The starting design is a 63-residue minibinder whose three helices lie against a largely β-stranded surface of its target, the BclA protein from Caudoviricetes.

Target sequence: MSNNNCRNRYYKSAQTAYNNTAQAYAAAGTQINIEGNLATNTGCSIDTQTGGFNINDTGLYRISYNVTHTPSAAGVAIVQLYNGASALPCAISQETVAADSVYTTHVETVLYLAACCAIRPAISAQISGVAGTINHVCASAVRLA

Starting binder: SRRIMDGMSREERRAVMEDLARRILEAYRRGEEAELTEREERILMEMQSYPELHRFMTEYFRQ

Here is the predicted structure of the unmutated complex.
Amino acid sequence: MSNNNCRNRYYKSAQTAYNNTAQAYAAAGTQINIEGNLATNTGCSIDTQTGGFNINDTGLYRISYNVTHTPSAAGVAIVQLYNGASALPCAISQETVAADSVYTTHVETVLYLAACCAIRPAISAQISGVAGTINHVCASAVRLA
Amino acid sequence: SRRIMDGMSREERRAVMEDLARRILEAYRRGEEAELTEREERILMEMQSYPELHRFMTEYFRQ
């Protein structure tokens, strides 16, 4: 499994993935699943997977999620980005919501991520606070440097 | 060990981050690797410990 060709090409990576299939979510927290790639054309720095993005190279990354959802209860809906089990402090959205109304939440952050040896950052998102249905998610990851 | 930016004033931190952001974006637009020193890479790693700088960088690269 050689990546010599991948390492010898333009190292910047850009991945966009989306999911239009309804996903139930619970107040205790549910990982937001993304599917598919809209662009994977250079480098090997980002792998897209169901729960988000695996980062293969140390670098500066922009990561964003746009989540459209319909809560089934009133309360505070929370979308939080994670690196593995660690919440990313500046990548959070908290919104007061009503049941059965549609909301779109945007969470974005720029991070310097260190990839070392066999350990790769695994970026994901969870929605919590209320229960409901995710109608649509679009996520992007771009290596800036 | 100690964070490099703890030894800077607020104004110095902002100036360093603005310079890094500009150089990174310029190189990115040209399709080139940004020429960052090890010290500058560590500064970027420390960025998350400074919410105002982190917010600045996130907004800078939004467009």
């Amino acid at each position: 499994m050689s990546n010599n060709n991948c390492r010898n090409r333009y190292y910047k990576s850009a991945q966009t993935a989306y999911n239009n299939t309804a996903q139930a979510y619970a107040a205790a927290g549910t990982q937001i699943n993304i599917e598919g790639n809209l662009a994977t054309n250079t480098g090997c720095s980002i792998d897209t997977q169901t729960g988000g993005f695996n980062i293969n190279d140390t670098g500066l990354y922009r990561i964003s999620y746009n989540v459209t959802h319909t809560p089934s209860a009133a309360g505070v809906a929370i979308v939080q980005l994670y690196n593995g089990a660690s919440a990313l402090p500046c990548a959070i959205s908290q919104e007061t919501v009503a049941a059965d109304s549609v909301y779109t939440t945007h969470v974005e952050t720029v991070l310097y991520l260190a990839a070392c040896c066999a350990i790769r950052p695994a970026i994901s998102a969870q929605i919590s606070g209320v229960a409901g249905t995710i109608n649509h998610v679009c996520a992007s990851a771009v290596r800036l440097a | 060990s100690r964070r490099i930016m703890d030894g800077m004033s607020r104004e110095e931190r902002r100036a360093v981050m603005e310079d890094l952001a500009r150089r990174i974006l310029e190189a990115y637009r040209r399709g080139e690797e940004a020429e960052l020193t090890e010290r500058e890479e560590r500064i970027l790693m420390e960025m998350q410990s400074y919410p105002e700088l982190h917010r600045f960088m996130t907004e800078y690269f939004r467009q």

From helix 1, binder Ile24 meets target Leu60, Leu144 and Ala145, while Tyr28 meets target Lys12, Val142 and Leu144. Helix 2 runs along target Val110, Leu111 and Tyr112. Helix 3 adds packing and hydrogen bonds, and binder Arg62, just beyond it, forms a salt bridge with target Glu108.

All structures and binding outcomes here are computational estimates, and none has been measured. Each step mutates the incumbent, the best binder so far, and is compared with it.

The first step combines Q48N in helix 2 with T58A in helix 3, and predicted binding is greatly reduced. Gln48 lay against target Leu111, while Thr58 touched target Glu108 and Thr109 and hydrogen-bonded to the Val110 backbone. Both side chains shorten, and alanine has no hydroxyl. The variant cannot be placed reliably, and either mutation could be responsible.

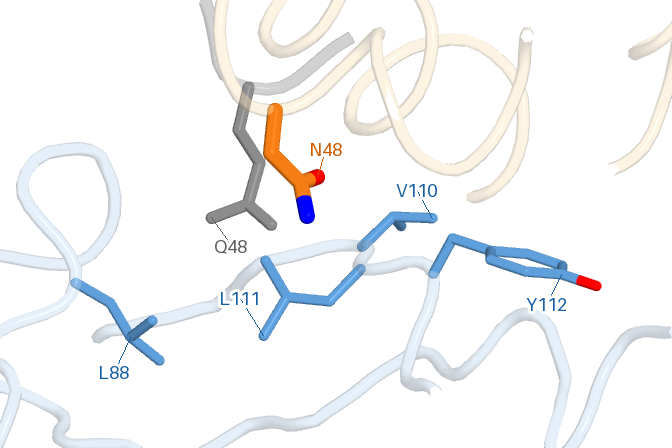
Q48N near target Val110, Leu111 and Tyr112, with the old side chain gray, the new one orange and target residues blue. Only one of the repeated predictions is pictured each time, with dashes for its possible hydrogen bonds; the text counts only contacts that most of the models share.

With H54D in helix 3, the design is predicted to bind much more weakly. His54 touched target Cys90 and hydrogen-bonded to Thr109 and the Val110 backbone. No dependable pose emerges, but aspartate's charge may be costly to shield from water here.

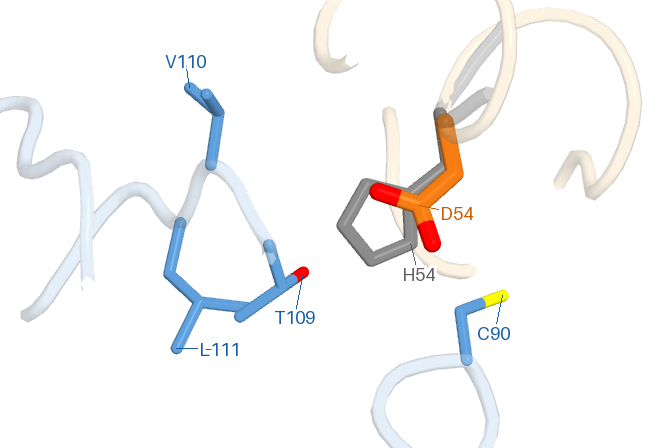
H54D, overlaid on the incumbent's pose, near target Cys90, Thr109 and Val110.

E41F and M45Y, both in helix 2, are together predicted to weaken binding. Both original residues leaned on target Tyr112. Aromatic rings can pack well against tyrosine, but only if their geometry allows it. This pair leaves the binder's position uncertain, and its two effects cannot be separated.

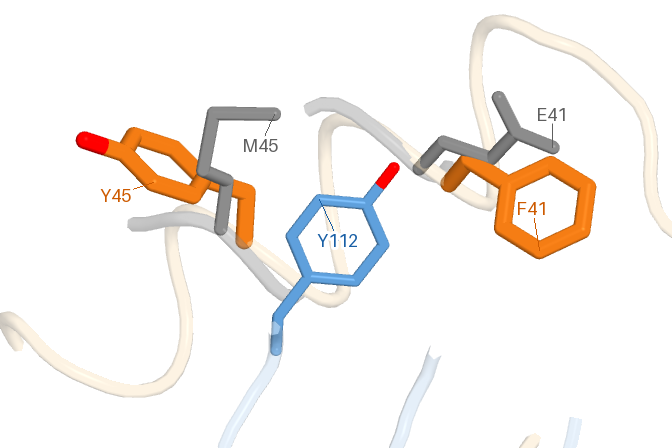
E41F and M45Y beside target Tyr112.

F61Y adds a hydroxyl in helix 3, and predicted binding falls sharply. The Phe61 ring sat among target Leu60, Val110 and Leu144. Although the new arrangement is unresolved, such hydrophobic neighbors would plausibly leave a hydroxyl crowded or without a partner.

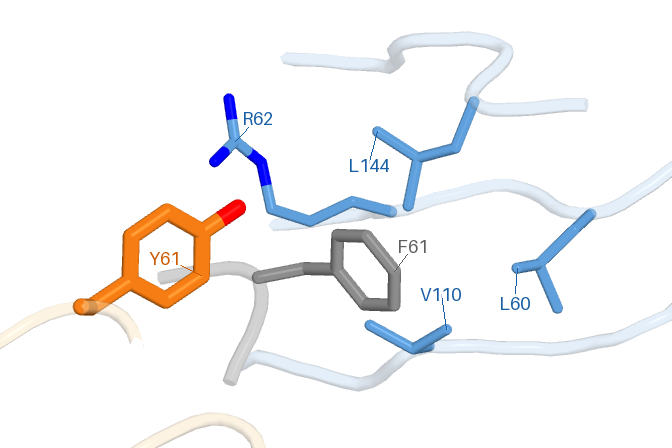
F61Y, overlaid on the incumbent's pose, among target Leu60, Val110 and Leu144.

The loop mutation E33I is predicted to weaken binding greatly. Glu33 only grazed target Lys12, and the variant has no trustworthy placement. Lost charge attraction or an altered loop might contribute, but so slight a contact explains little.

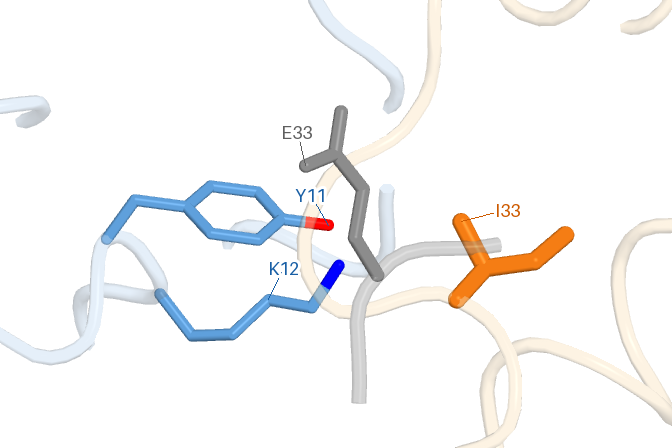
E33I, overlaid on the incumbent's pose, near target Tyr11 and Lys12.

Pairing M45E with Q48N reduces predicted binding. Met45 rested on target Tyr112, whereas Glu45 finds no lasting partner, and Asn48 merely brushes Tyr112 where glutamine lay against Leu111. The binder shifts, separating its Ile24, Tyr28 and Glu41 from target Leu60, Leu144 and Tyr112, respectively. Mutations in one helix can thus disturb another's contacts.

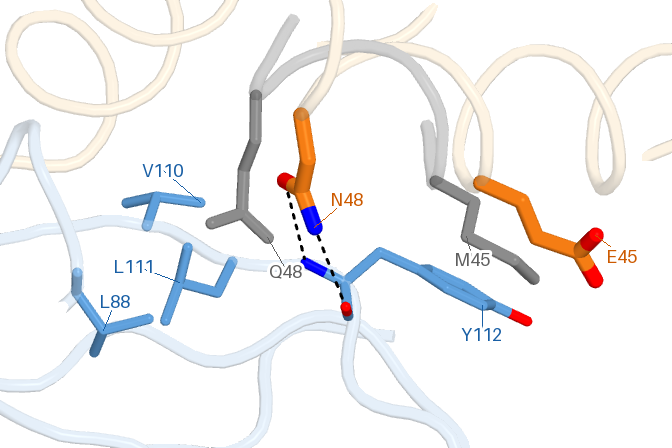
M45E and Q48N near target Leu111 and Tyr112.

A variant carrying Q48E and R55E is predicted to bind more weakly. Gln48 touched target Leu111, while Arg55 in helix 3 had no persistent contact. Both mutations make the binder more negative, which may be unfavorable, but there is no reliable pose to confirm this.

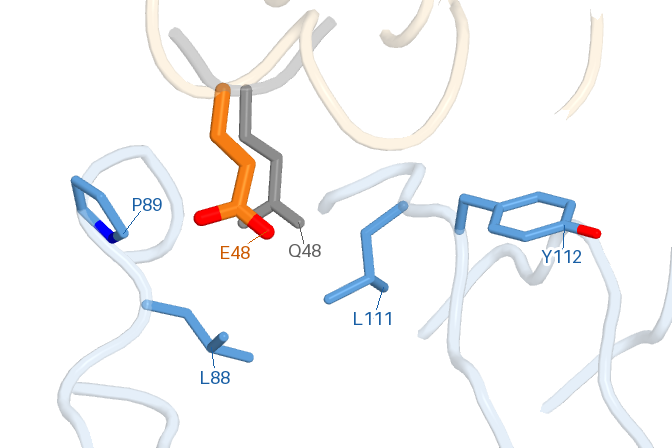
Q48E near target Leu88, Pro89, Leu111 and Tyr112.

With E41L alone, predicted binding is reduced. Glu41 lay against target Tyr112, and where leucine would settle is unclear. Hydrophobicity by itself appears insufficient at this position.

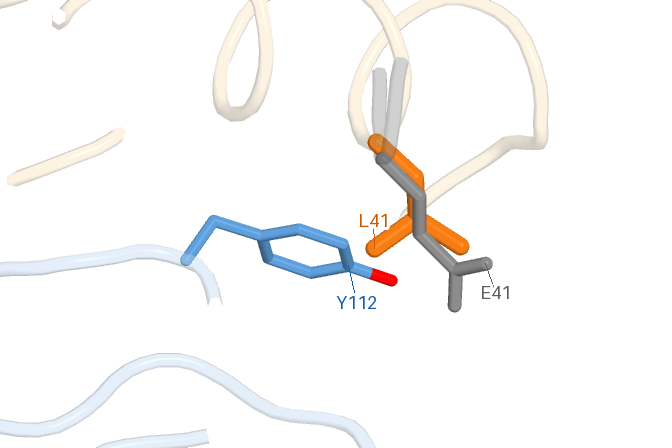
E41L beside target Tyr112.

E41W is predicted to strengthen binding, and this variant becomes the incumbent. Where glutamate touched only target Tyr112, tryptophan also reaches Gly59 and Ala145. Its broad double ring probably spans a surface that leucine cannot. Elsewhere, binder Gln48 gains a hydrogen bond to the target Tyr112 backbone, while Leu44 and Phe61 lose their packing against target Tyr112 and Leu60, respectively.

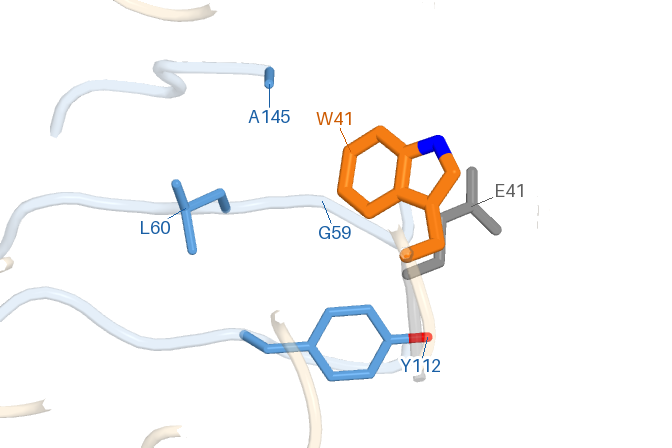
E41W with target Gly59, Tyr112 and Ala145.

In helix 1, I24M gives a design predicted to bind far more weakly. Ile24 nestled against target Leu144 and Ala145. The variant cannot be positioned with confidence, but a compact, branched side chain may fit here better than a long, flexible one.

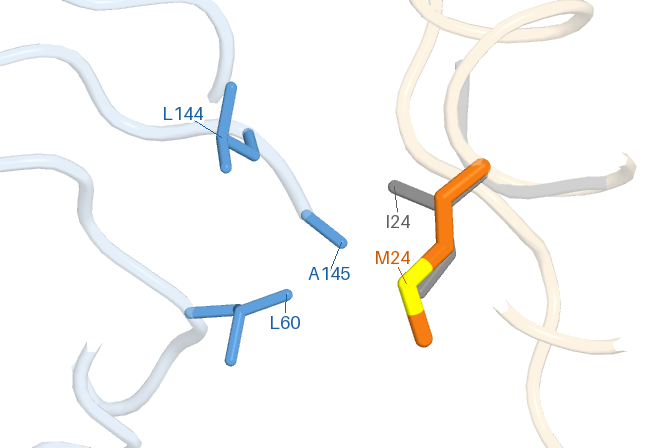
I24M, overlaid on the incumbent's pose, near target Leu60, Leu144 and Ala145.

With H54M, predicted binding is improved, and the mutation is carried forward. Methionine keeps the contact with target Cys90 and gives up histidine's hydrogen bonds to Thr109 and Val110. Those bonds are evidently dispensable in the model. Read alongside H54D, this suggests a site that welcomes nonpolar packing and disfavors a short, charged group.

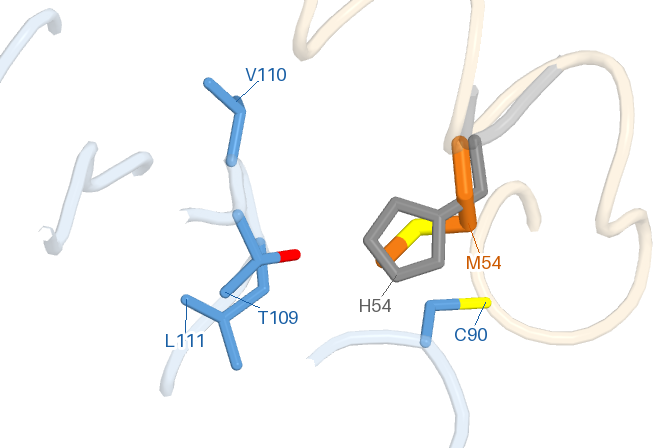
H54M near target Cys90, Thr109 and Val110.

M57F, in helix 3, is predicted to weaken binding. Methionine touched target Val110, whereas phenylalanine meets Leu60. Binder Ile24 also loses target Ala145, Met47 loses target Leu111, and Gln48 loses its hydrogen bond. The rigid ring may be accommodated at the other helices' expense.

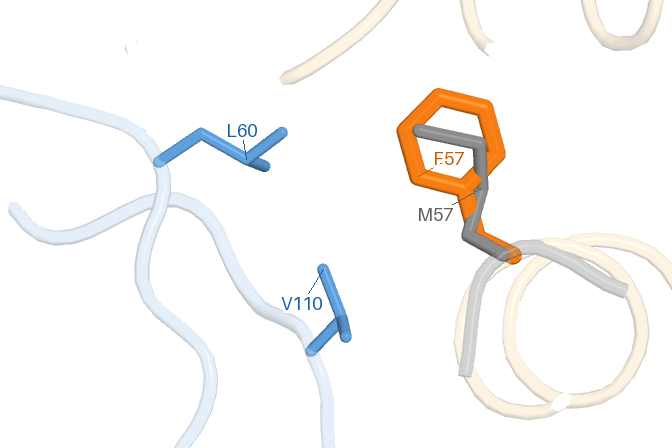
M57F with target Leu60 and Val110.

With S49H in helix 2 and E59R in helix 3, the design is predicted to bind more tightly, and both mutations are kept. Neither position contacts the target consistently, before or after, and binder Gln48 loses its hydrogen bond to target Tyr112. The contacts do not explain the gain, and neither mutation can be credited alone.

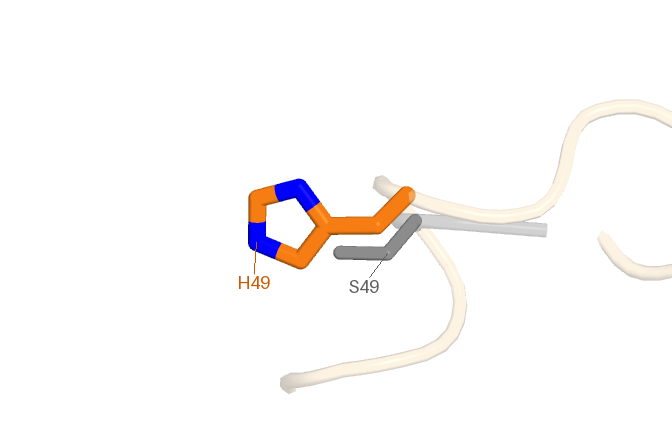
S49H, with no target residue close enough to draw.

The next step joins M47W and T58Q, and predicted binding is greatly reduced. Met47 in helix 2 lay against target Leu111, and Thr58 hydrogen-bonded to the target Val110 backbone. Either larger replacement could crowd this strand, though the variant yields no clear pose to inspect.

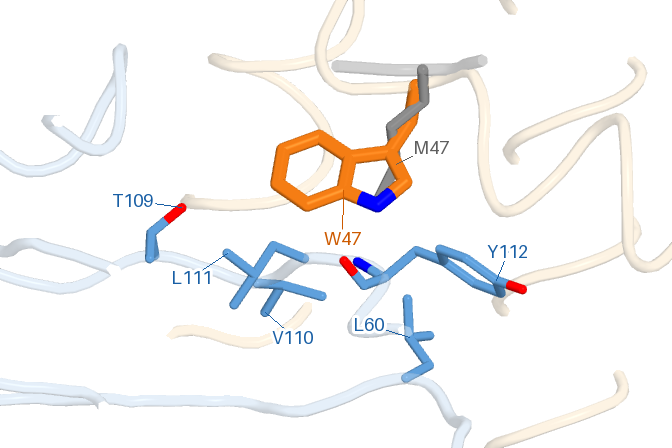
M47W, overlaid on the incumbent's pose, near target Val110, Leu111 and Tyr112.

The reversion W41E, combined with F61M, is predicted to weaken binding greatly. Glu41 keeps target Tyr112 but loses Gly59 and Ala145. Met61 retains phenylalanine's packing with target Val110 and Leu144 and its backbone hydrogen bond to target Arg62. New contacts from binder Ile24, Leu44 and Met45 do not compensate. Losing tryptophan probably matters, given E41W, but F61M may also contribute.

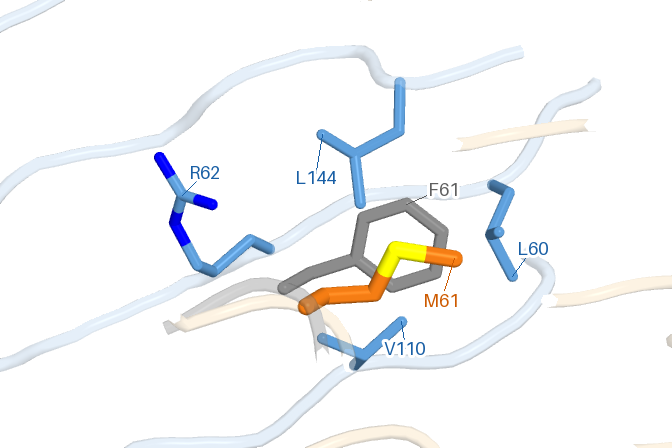
F61M among target Leu60, Arg62, Val110 and Leu144.

After L44Q in helix 2, predicted binding is much reduced. Leu44 only skimmed target Tyr112, and the variant's placement is uncertain. Direct contact hardly accounts for the loss; leucine may instead support the binder's own hydrophobic packing.

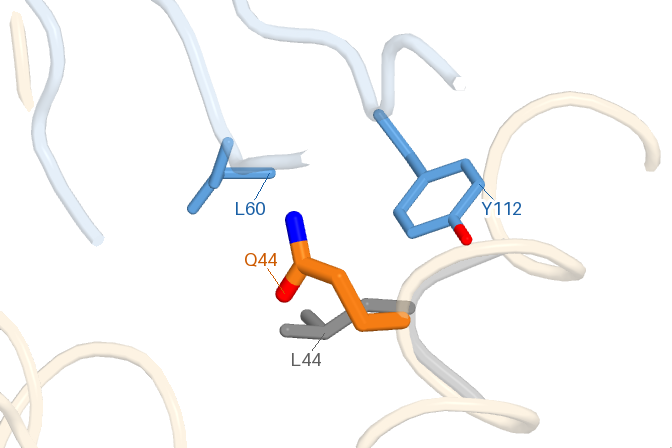
L44Q, overlaid on the incumbent's pose, near target Leu60 and Tyr112.

T37S leaves predicted binding essentially unchanged and is not kept. Neither version of this loop residue engages the target steadily. Binder Ile24 regains contact with target Leu60, without evident benefit.

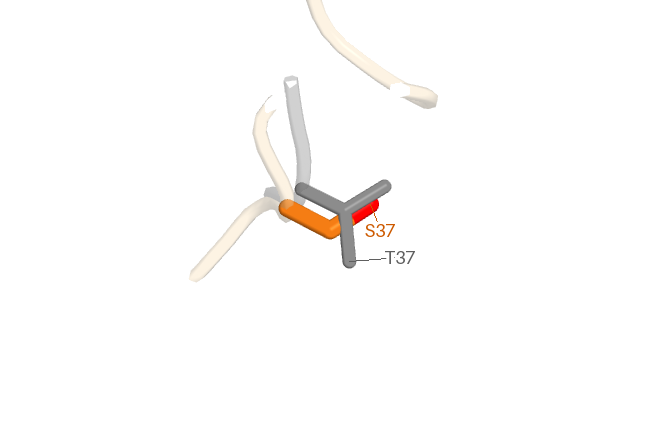
T37S, with no target residue near enough to show.

Y28W in helix 1 and W41Y in helix 2 give a design predicted to bind far more weakly. Binder Tyr28 rested on target Val142 and Leu144, and Trp41 spanned target Gly59, Tyr112 and Ala145. The larger ring may not fit at 28, or the smaller one may cover too little at 41. The variant's pose is unresolved, and neither mutation can be blamed alone.

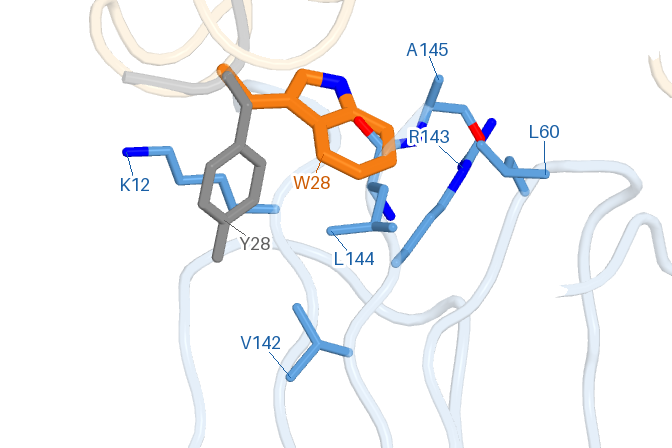
Y28W, overlaid on the incumbent's pose, near target Lys12, Val142 and Leu144.

E40D shortens an acidic side chain in helix 2 and is predicted to strengthen binding, so it joins the incumbent. Neither residue has a stable target contact, but binder Leu44 now meets target Leu60, and Met54 adds target Leu111. The benefit may be indirect, through a small adjustment in how the helices sit.

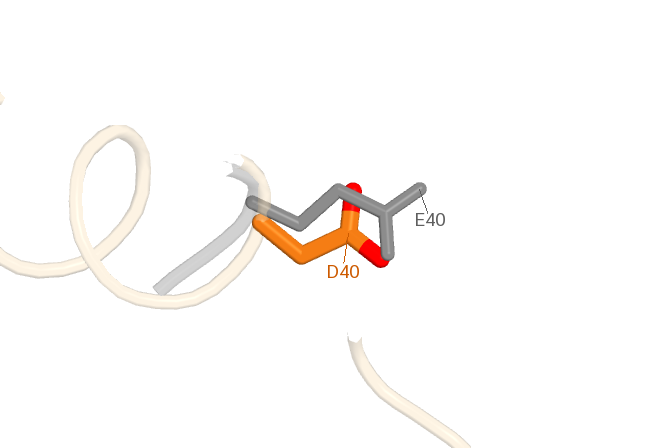
E40D, with no target residue within drawing range.

The best design overall carries E40D, E41W, S49H, H54M and E59R, and is predicted to bind much more tightly than the start.

Final binder: SRRIMDGMSREERRAVMEDLARRILEAYRRGEEAELTERDWRILMEMQHYPELMRFMTRYFRQ

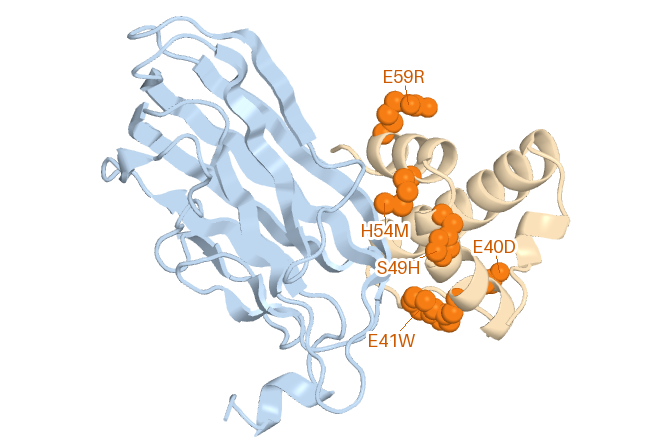
The final complex, with the target pale blue, the binder pale orange and side chains that differ from the start as orange spheres.

For this target, the predictions favor well-fitted hydrophobic packing across the strands. The clearest preferences are tryptophan at binder position 41, spanning target Gly59, Tyr112 and Ala145, and methionine at 54, against target Cys90 and Leu111. They also favor keeping branched Ile24 and nonpolar, aromatic Phe61 by target Leu144, Leu44 by target Leu60, and flexible Met57 by target Val110. Binder Tyr28, Met45, Met47 and the hydrogen-bonding Thr58 remain in the interface, though they were changed only in pairs, and the salt bridge from binder Arg62 to target Glu108 is untested. At the margins, binder Glu33 and Asp40 are preferred.

The predictions disfavor aspartate at binder position 54, added polarity at 44 or 61, leucine at 41, methionine at 24 and phenylalanine at 57. Extra bulk or hydrophobicity appears to help only where its shape suits the surface.